Client: The target is a DRTGG domain-containing protein from a Spirochaetaceae bacterium, and the binder is an 80-residue minibinder.
Target sequence: MTVEEIVKIVNGSIVTSTDISHNHAVSYGFASDLMSDVLTVTADQVLLITGLSNAQTVRTAMMSDIHVVLFGRNKKVTAEMRSLAEQNEIVLLSTAYSVFRAAGELYRAGLKPIF
Starting binder sequence: MNEELKKFEKRLEKLAKEVVKELKKGEEEGLNRLIKTIADIFAEAKKVPVDEDDKEDKRRRNRIRKRLAFFYKQLLEKMQ

Predicted complex (target, then binder):
Amino acid sequence: MTVEEIVKIVNGSIVTSTDISHNHAVSYGFASDLMSDVLTVTADQVLLITGLSNAQTVRTAMMSDIHVVLFGRNKKVTAEMRSLAEQNEIVLLSTAYSVFRAAGELYRAGLKPIF
Amino acid sequence: MNEELKKFEKRLEKLAKEVVKELKKGEEEGLNRLIKTIADIFAEAKKVPVDEDDKEDKRRRNRIRKRLAFFYKQLLEKMQ
């Protein structure tokens, strides 16, 4: 599943530079607001779906080798978050959908669970 | 050959001592400072070039990254 497909499915937007989005695809989804739990994810091509929009989330994604993060509920994405993400080849996405709705729509569209 | 990875291993030994010290203190400022420091070191280590055919150096880089992620997780759990 490509970044463009994710954005269409969740009626979202890319909030980092689009130059890097062409190189990122995902096969799995993981929805969590608990960053210590995100660190247990070892699979490749994982989309993190979360309501926790802060720099720590972006650092956690970097530590977990996650390259695509979707923030629910139109949470603000700060300049610090964008800079961290772009420096580490991470694409940040935003949607008005709740985490549950975003995860549900992506699951129905074929995104696979990890657990 | 890969002297950069050896330098990171030495930094990890010093970092482990600081992690233990700050976990015992339990002070949010110290924990947050280490979280940021560990993330910065992880980003530096990711940039170290490794010959993809050199299995030993790939294992060293992977161990460094895993050790950093472990420290990061411990600090996060202390704050949560």
Every structure and every verdict on binding here is a computed prediction; nothing has been tested in the laboratory. The first round is K36V. Lys36 is on the binder's second helix, close to the target's Arg59. Is binding impaired by this replacement?

Consultant: Not at all; it's predicted to be enhanced. Lys36 and the target's Arg59 both carry positive charge, so they tend to repel each other. Val36 rests against Arg59 instead. The likely reason for the gain is that the repulsion is gone and a small nonpolar contact takes its place. K36V joins the parent sequence.

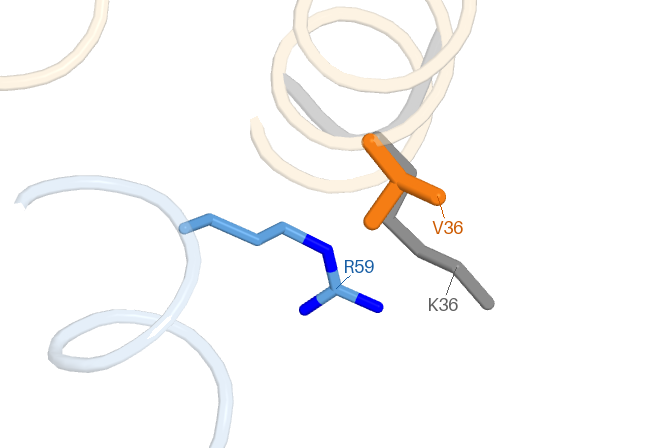
K36V on the binder, shown with the target's Arg59; the old side chain is gray, the new one orange and the target residue blue. Here and below, any dashes link polar atoms that lie close in one sampled model; only those that persist from model to model count as bonds in the text.

Client: Next is Q80E, at the last residue of the binder, in the loop after its third helix. Gln80 lies against the target's Leu34 and hydrogen-bonds to Ser36. If Glu80 went into the binder, would the complex be more or less stable?

Consultant: More stable, according to the prediction. Glu80 keeps both of those contacts, and its side chain also hydrogen-bonds to the backbone of the target's Met35 and Ser36. Glutamate is close to glutamine in size but carries a negative charge, which probably makes it the stronger hydrogen-bonding partner here. Q80E is carried forward, so the parent sequence now has Val36 and Glu80.

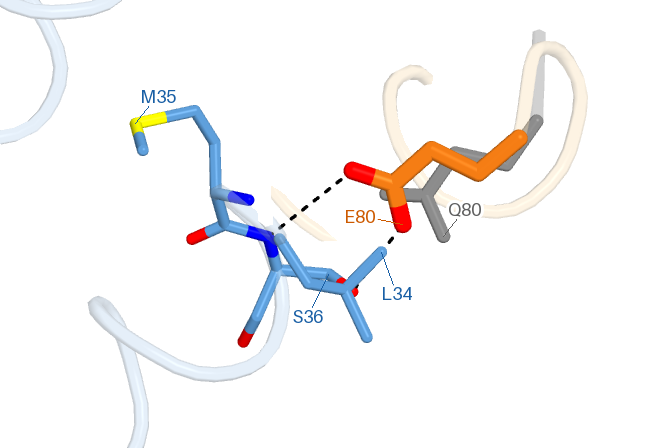
Q80E on the binder, with the target's Leu34, Met35 and Ser36.

Client: The following round is E77D, on the binder's third helix. Glu77 sits against the target's Ser36. Will the shorter Asp77 let the binder engage the target more strongly?

Consultant: No, less strongly, the model predicts. Asp77 does hydrogen-bond to the target's Ser36, so the contacts alone don't account for the loss. Charge is unchanged and the side chain is shorter, so lost reach is a reasonable inference. Glu77 stays.

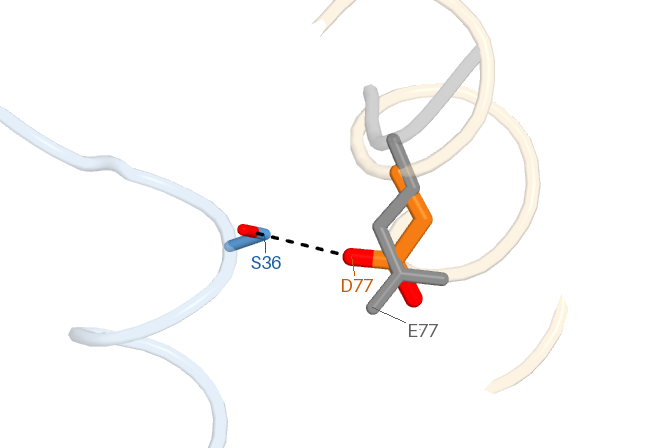
E77D on the binder, with the target's Ser36.

Client: Now E28V, early in the binder's second helix. Glu28 has no steady contact with the target. Suppose Val28 were present. Would this become a poorer binder?

Consultant: No, about as good as before, as far as the prediction can tell. Val28 has no steady contact with the target either. Swapping a charged side chain for a nonpolar one probably matters little where neither meets the target. With no gain to justify it, the replacement isn't adopted.

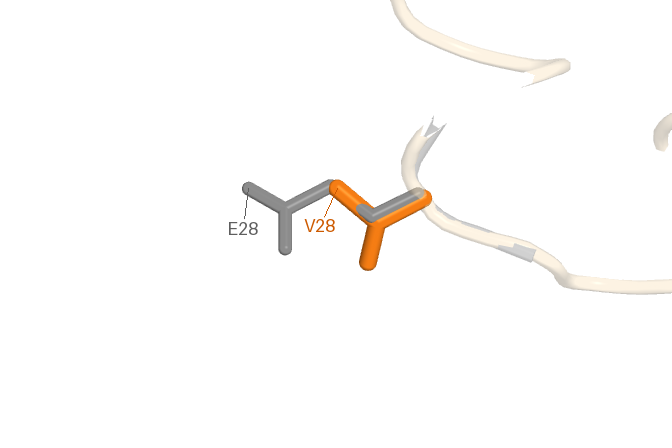
E28V on the binder, where no target residue is close enough to be drawn.

Client: The next round is K73Y, on the third helix. Lys73 lies along the target's Ser36 and Leu39. Does Tyr73 impair binding?

Consultant: Yes, impaired, in the prediction. Tyr73 still covers Ser36 and Leu39, and the binder's Leu76 now reaches the target's Leu39 as well, but the binder's Glu77 loses its contact with Ser36. The bulkier aromatic ring may be disturbing its neighbor, though that is only an inference. The parent sequence keeps Lys73.

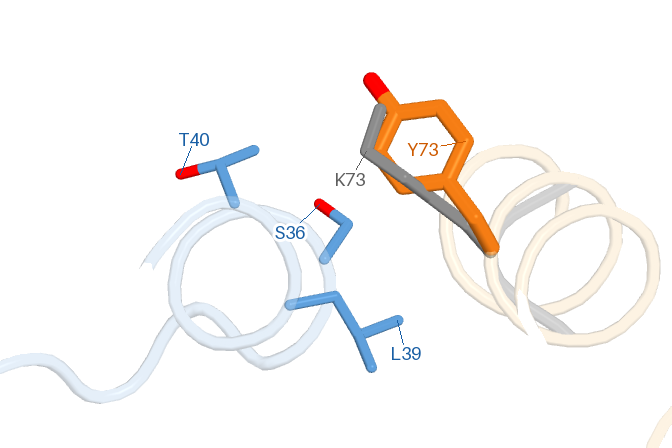
K73Y on the binder, with the target's Ser36, Leu39 and Thr40.

Client: This round combines three replacements: V36F, F42Y and Y72H. Val36 touches the target's Arg59, and Phe42, also on helix 2, covers Met62 and Met63. Tyr72, on helix 3, packs against Leu39, Thr60 and Met63, and hydrogen-bonds to Thr60 and to the backbone of Gln56. With all three in place, would the complex be more or less stable?

Consultant: Less stable, and by a wide margin, in the prediction. The model can't place this binder on the target with any confidence, so there are no new contacts to interpret. All three positions face the target and change together, so the blame can't be divided among them. The parent sequence is unchanged.

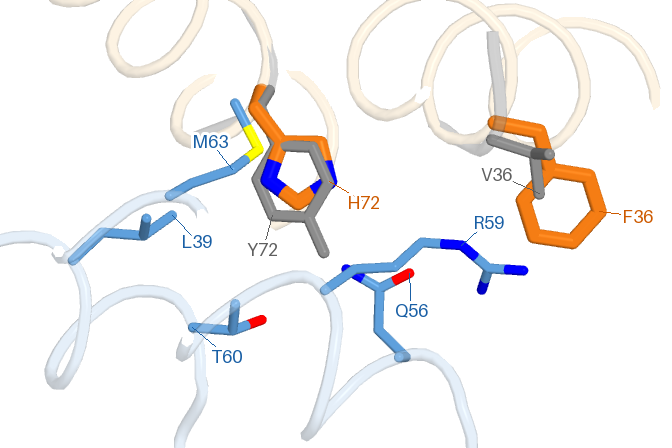
Y72H and V36F on the binder, with the target's Leu39, Gln56, Arg59, Thr60 and Met63.

Client: Another triple: Y72F, L76F and E80S. Tyr72 has the contacts just described. Leu76, one turn further along helix 3, sits against the target's Met35, Ser36 and Gln56. Glu80 touches Leu34 and hydrogen-bonds to Ser36 and to the backbone of Met35 and Ser36. Will these let the binder engage the target more strongly?

Consultant: No, far less strongly, by the model's estimate. Once again the predicted placement is too uncertain for its contacts to be read. Y72F removes a hydroxyl, L76F adds bulk and E80S removes a charge, and any of these could contribute. The round doesn't separate them, and none is kept.

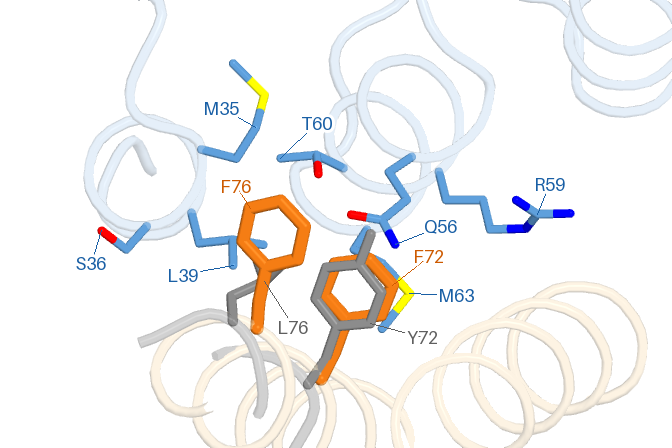
Y72F and L76F on the binder, with the target's Met35, Ser36, Leu39, Gln56, Arg59, Thr60 and Met63.

Client: Next come A43L, K73A and E80Q together. Ala43, on helix 2, touches the target's Met62. Lys73 lies along Ser36 and Leu39, and Glu80 makes the contacts already listed. Suppose all three were present. Would this become a poorer binder?

Consultant: Yes, a much poorer one, the prediction says. Leu43 still meets Met62, but the binder's Phe42 loses its own contact there. Ala73 keeps only a marginal touch on Leu39. Gln80 keeps Leu34 and the Ser36 hydrogen bond but loses those to the target's backbone. The binder's Arg65 gains a salt bridge with the target's Asp65, which evidently doesn't compensate. E80Q simply reverses the earlier gain from Q80E, so it probably accounts for part of the loss; the rest can't be assigned. The parent sequence stands.

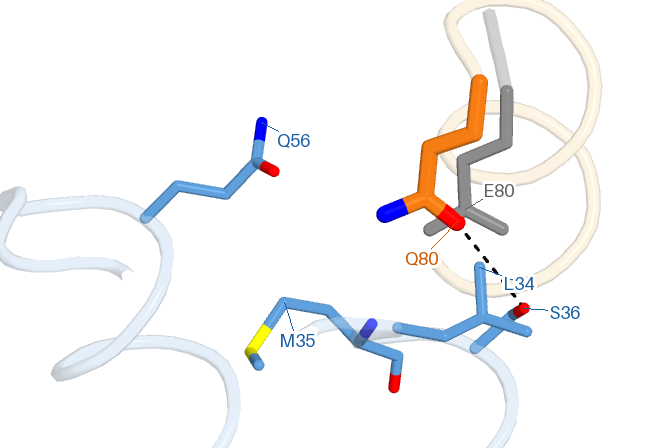
E80Q on the binder, with the target's Leu34, Met35, Ser36 and Gln56.

Client: The next set is A43L, L76F and E80D. The old residues are Ala43 against the target's Met62, Leu76 against Met35, Ser36 and Gln56, and Glu80 with its contacts to Leu34, Met35 and Ser36. Is binding impaired?

Consultant: Yes, severely impaired, in the prediction. Leu43 touches Met62 and Asn88. Phe76 keeps Met35 and Gln56 but loses Ser36. Asp80 still hydrogen-bonds to Ser36, side chain and backbone, but no longer reaches Leu34 or the backbone of Met35. Elsewhere on the binder, Tyr72 loses its hydrogen bond to the backbone of Gln56, and both Lys73 and Glu77 lose Ser36. Added bulk at 43 and 76 may be shifting the helices, but the round can't show which replacement matters most. None is adopted.

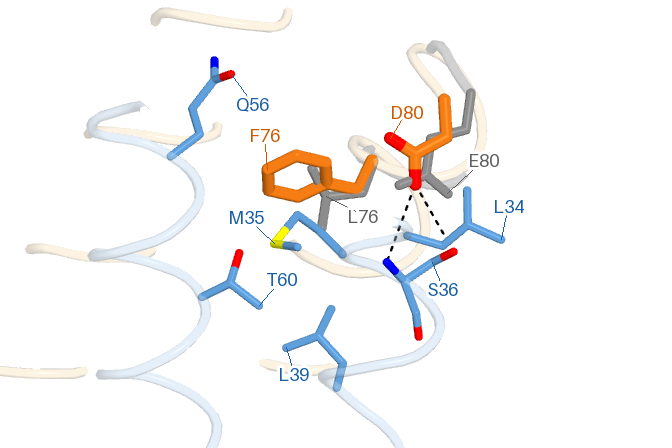
L76F and E80D on the binder, with the target's Leu34, Met35, Ser36, Leu39, Gln56 and Thr60.

Client: Now F42M, K73Q and E80Q. Phe42 covers the target's Met62 and Met63, Lys73 lies along Ser36 and Leu39, and Glu80 holds the Leu34 to Ser36 stretch. Would the complex be more or less stable?

Consultant: Less stable, by prediction. Met42 still covers both methionines, and the binder's Lys46 gains a hydrogen bond to the backbone of Met62. Gln73 keeps Leu39 but not Ser36, Gln80 is left with only its hydrogen bond to Ser36, and the binder's Leu76 also loses Ser36. Giving up the negative charge at 80 again probably contributes, while the shares of F42M and K73Q remain unknown. The parent sequence stays as it is.

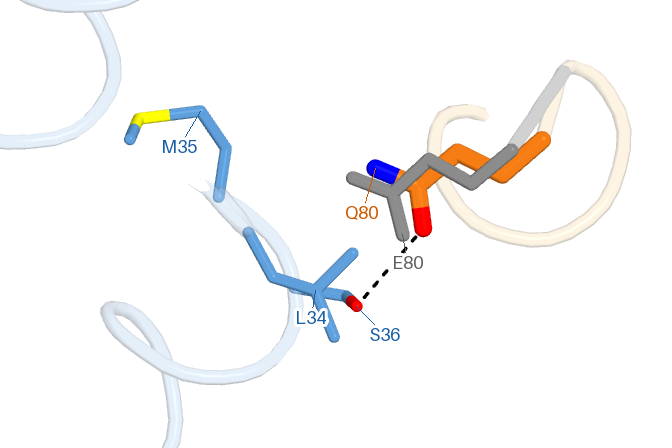
E80Q on the binder, with the target's Leu34, Met35 and Ser36.

Client: A single replacement next: T37A, on helix 2. Thr37 has no steady contact with the target, although it sits right beside Val36. Will Ala37 let the binder engage the target more strongly?

Consultant: No, about as strongly, the model suggests. Ala37 makes no steady contact either. The change is small and away from the target, which probably explains the flat result. Thr37 is retained.

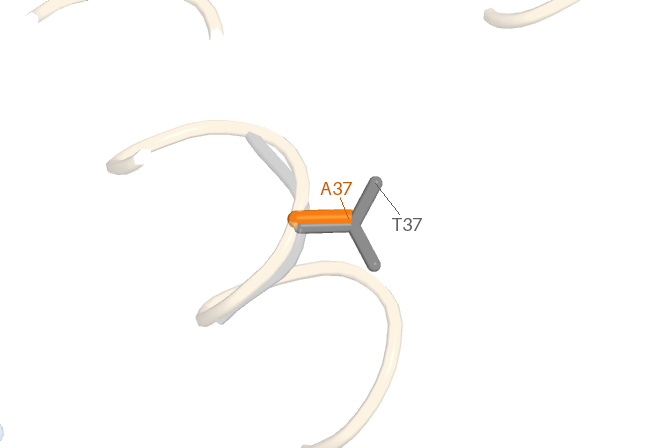
T37A on the binder, where no target residue is close enough to be drawn.

Client: Back to position 77 with E77Q. Glu77 rests against the target's Ser36. Suppose Gln77 were there. Would this become a poorer binder?

Consultant: No, about as good as before, in the prediction. Gln77 makes the same contact with Ser36. It has nearly the length of glutamate without the charge, so the negative charge seems not to be needed here. That also fits E77D, which kept the charge, lost length and was predicted to bind less well. The parent sequence keeps Glu77.

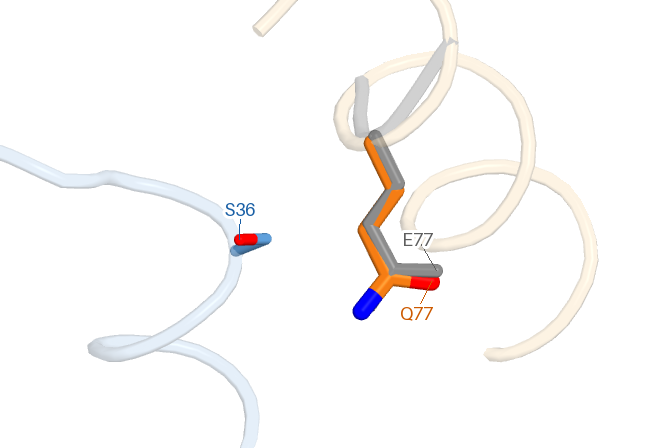
E77Q on the binder, with the target's Ser36.

Client: Now a triple on helix 3: A69I, K73Y and E77R. Ala69 only grazes the target's Met63, Lys73 lies along Ser36 and Leu39, and Glu77 sits against Ser36. Is binding impaired by this set?

Consultant: No, it's predicted to be enhanced. Ile69 makes slight contact with Leu39 and Met63, Tyr73 covers Ser36 and Leu39, and Arg77 stays against Ser36. K73Y alone was predicted to weaken this same parent sequence, so the benefit must depend on its companions. Perhaps Arg77 or the larger, nonpolar Ile69 suits the tyrosine better, but the round doesn't say which. All three are carried forward, alongside Val36 and Glu80.

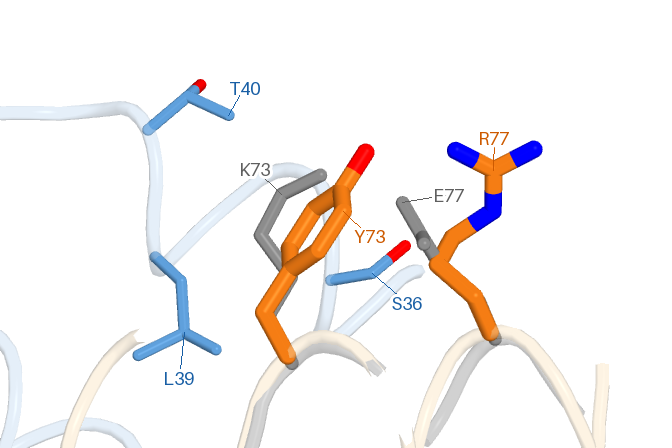
K73Y and E77R on the binder, with the target's Ser36, Leu39 and Thr40.

Client: With that as the parent sequence, the next round is A39Q on helix 2. Ala39 sits against the target's Arg59. Would Gln39 make the complex more or less stable?

Consultant: Much less stable, the prediction says. Gln39 touches both Arg59 and Met62, so it gains contact of its own. However, the binder's Val36 loses Arg59, and its Tyr72 loses a hydrogen bond to the backbone of Thr60. The likely reason is size: a longer side chain seems to push neighboring contacts out of place. Ala39 stays.

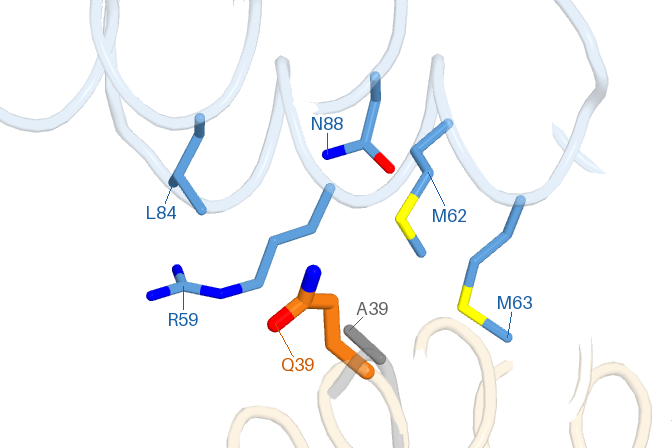
A39Q on the binder, with the target's Arg59, Met62, Met63, Leu84 and Asn88.

Client: Next, Y72L, L76V and E80H together. In the current parent sequence, Tyr72 packs against the target's Leu39, Thr60 and Met63 and hydrogen-bonds to Thr60, side chain and backbone. Leu76 covers Met35, Ser36, Leu39 and Gln56. Glu80 touches Leu34 and hydrogen-bonds to Ser36, side chain and backbone. Will these replacements let the binder engage the target more strongly?

Consultant: No, far less strongly, in the model's prediction. Leu72 keeps Leu39 and Met63 but makes no hydrogen bonds. Val76 keeps Met35 and Ser36 only, and His80 keeps only Leu34. The binder's Arg77 also loses Ser36. Its Ile35 and Ile38 pick up Gln56 and Met63, apparently without making good the loss. Smaller or less suitably charged side chains probably cover this surface less well, but no single replacement can be blamed. The parent sequence is kept.

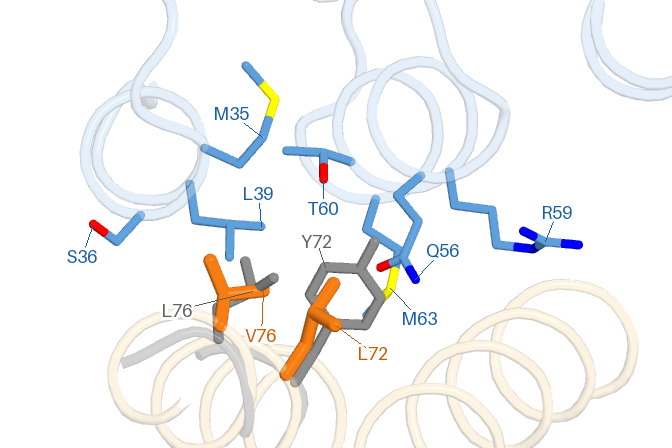
Y72L and L76V on the binder, with the target's Met35, Ser36, Leu39, Gln56, Arg59, Thr60 and Met63.

Client: The next round tests position 72 by itself, with Y72Q. Tyr72 has the packing and hydrogen bonds just described. Suppose Gln72 were present. Would this become a poorer binder?

Consultant: No, about as good as before, as predicted. Gln72 still packs against the target's Leu39 and Met63, but both hydrogen bonds to Thr60 disappear, and the binder's Tyr73 loses Leu39. Those losses would suggest a weaker complex, so the contacts don't explain the result. Tyr72 remains in the parent sequence.

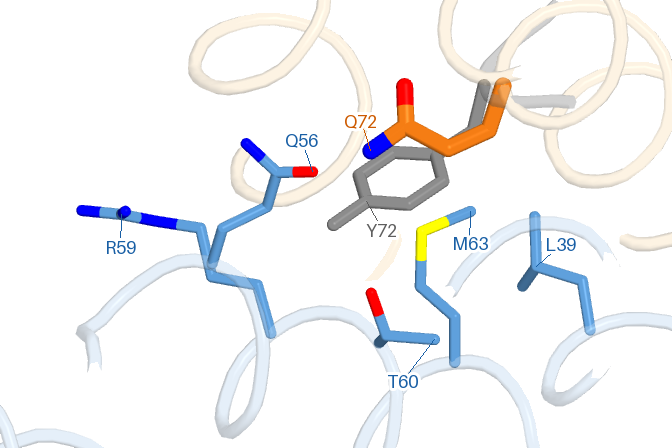
Y72Q on the binder, with the target's Leu39, Gln56, Arg59, Thr60 and Met63.

Client: Which sequence stands as the overall best?

Consultant: The one carrying K36V, Q80E, A69I, K73Y and E77R, which is predicted to be a far better binder than the starting design.
Final binder sequence: MNEELKKFEKRLEKLAKEVVKELKKGEEEGLNRLIVTIADIFAEAKKVPVDEDDKEDKRRRNRIRKRLIFFYYQLLRKME

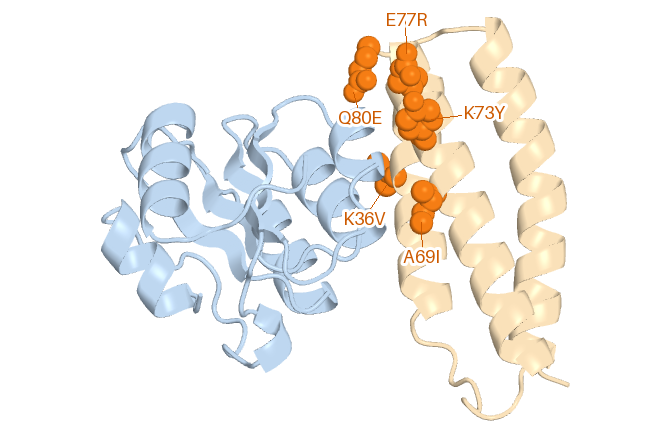
The whole final complex, with the target in pale blue, the binder in pale orange and the side chains that differ from the start as orange spheres.

Client: What does this target want from a binder?

Consultant: The predictions favor two helices and a chain end that each do a different job. On helix 2, keep side chains small beside the target's Arg59. Valine at 36 is favored over lysine, whose like charge is a poor match, and alanine at 39 is strongly favored over glutamine. Phe42 offers an aromatic surface to Met62 and Met63, and Lys46 pairs its positive charge with Asp65. Lys46 is never replaced, and Phe42 changes only in groups, so their individual importance is untested.

On helix 3, a leucine at 76 covers the stretch around Met35, Ser36 and Gln56. Phenylalanine and valine there appear only in groups that fare much worse, which is a reason for caution rather than proof. Position 72 accepts tyrosine or glutamine about equally, while phenylalanine, histidine and leucine are seen only in failing groups. Position 77 seems to want length more than a particular charge. Tyrosine at 73 is favored only together with Ile69 and Arg77, so it should be judged with its neighbors.

At the chain end, glutamate at 80 is the clearest polar preference, since it can hydrogen-bond around Ser36 and reach Leu34. Glutamine is predicted to be weaker there, and the shorter aspartate was tried only in company.

The main things to avoid are positive charge at 36, extra bulk at 39 and a shortened side chain at 77. Leucine at 43 is also doubtful, since both groups containing it do much worse. Positions 28 and 37, which don't touch the target, offer little to gain from the changes tried.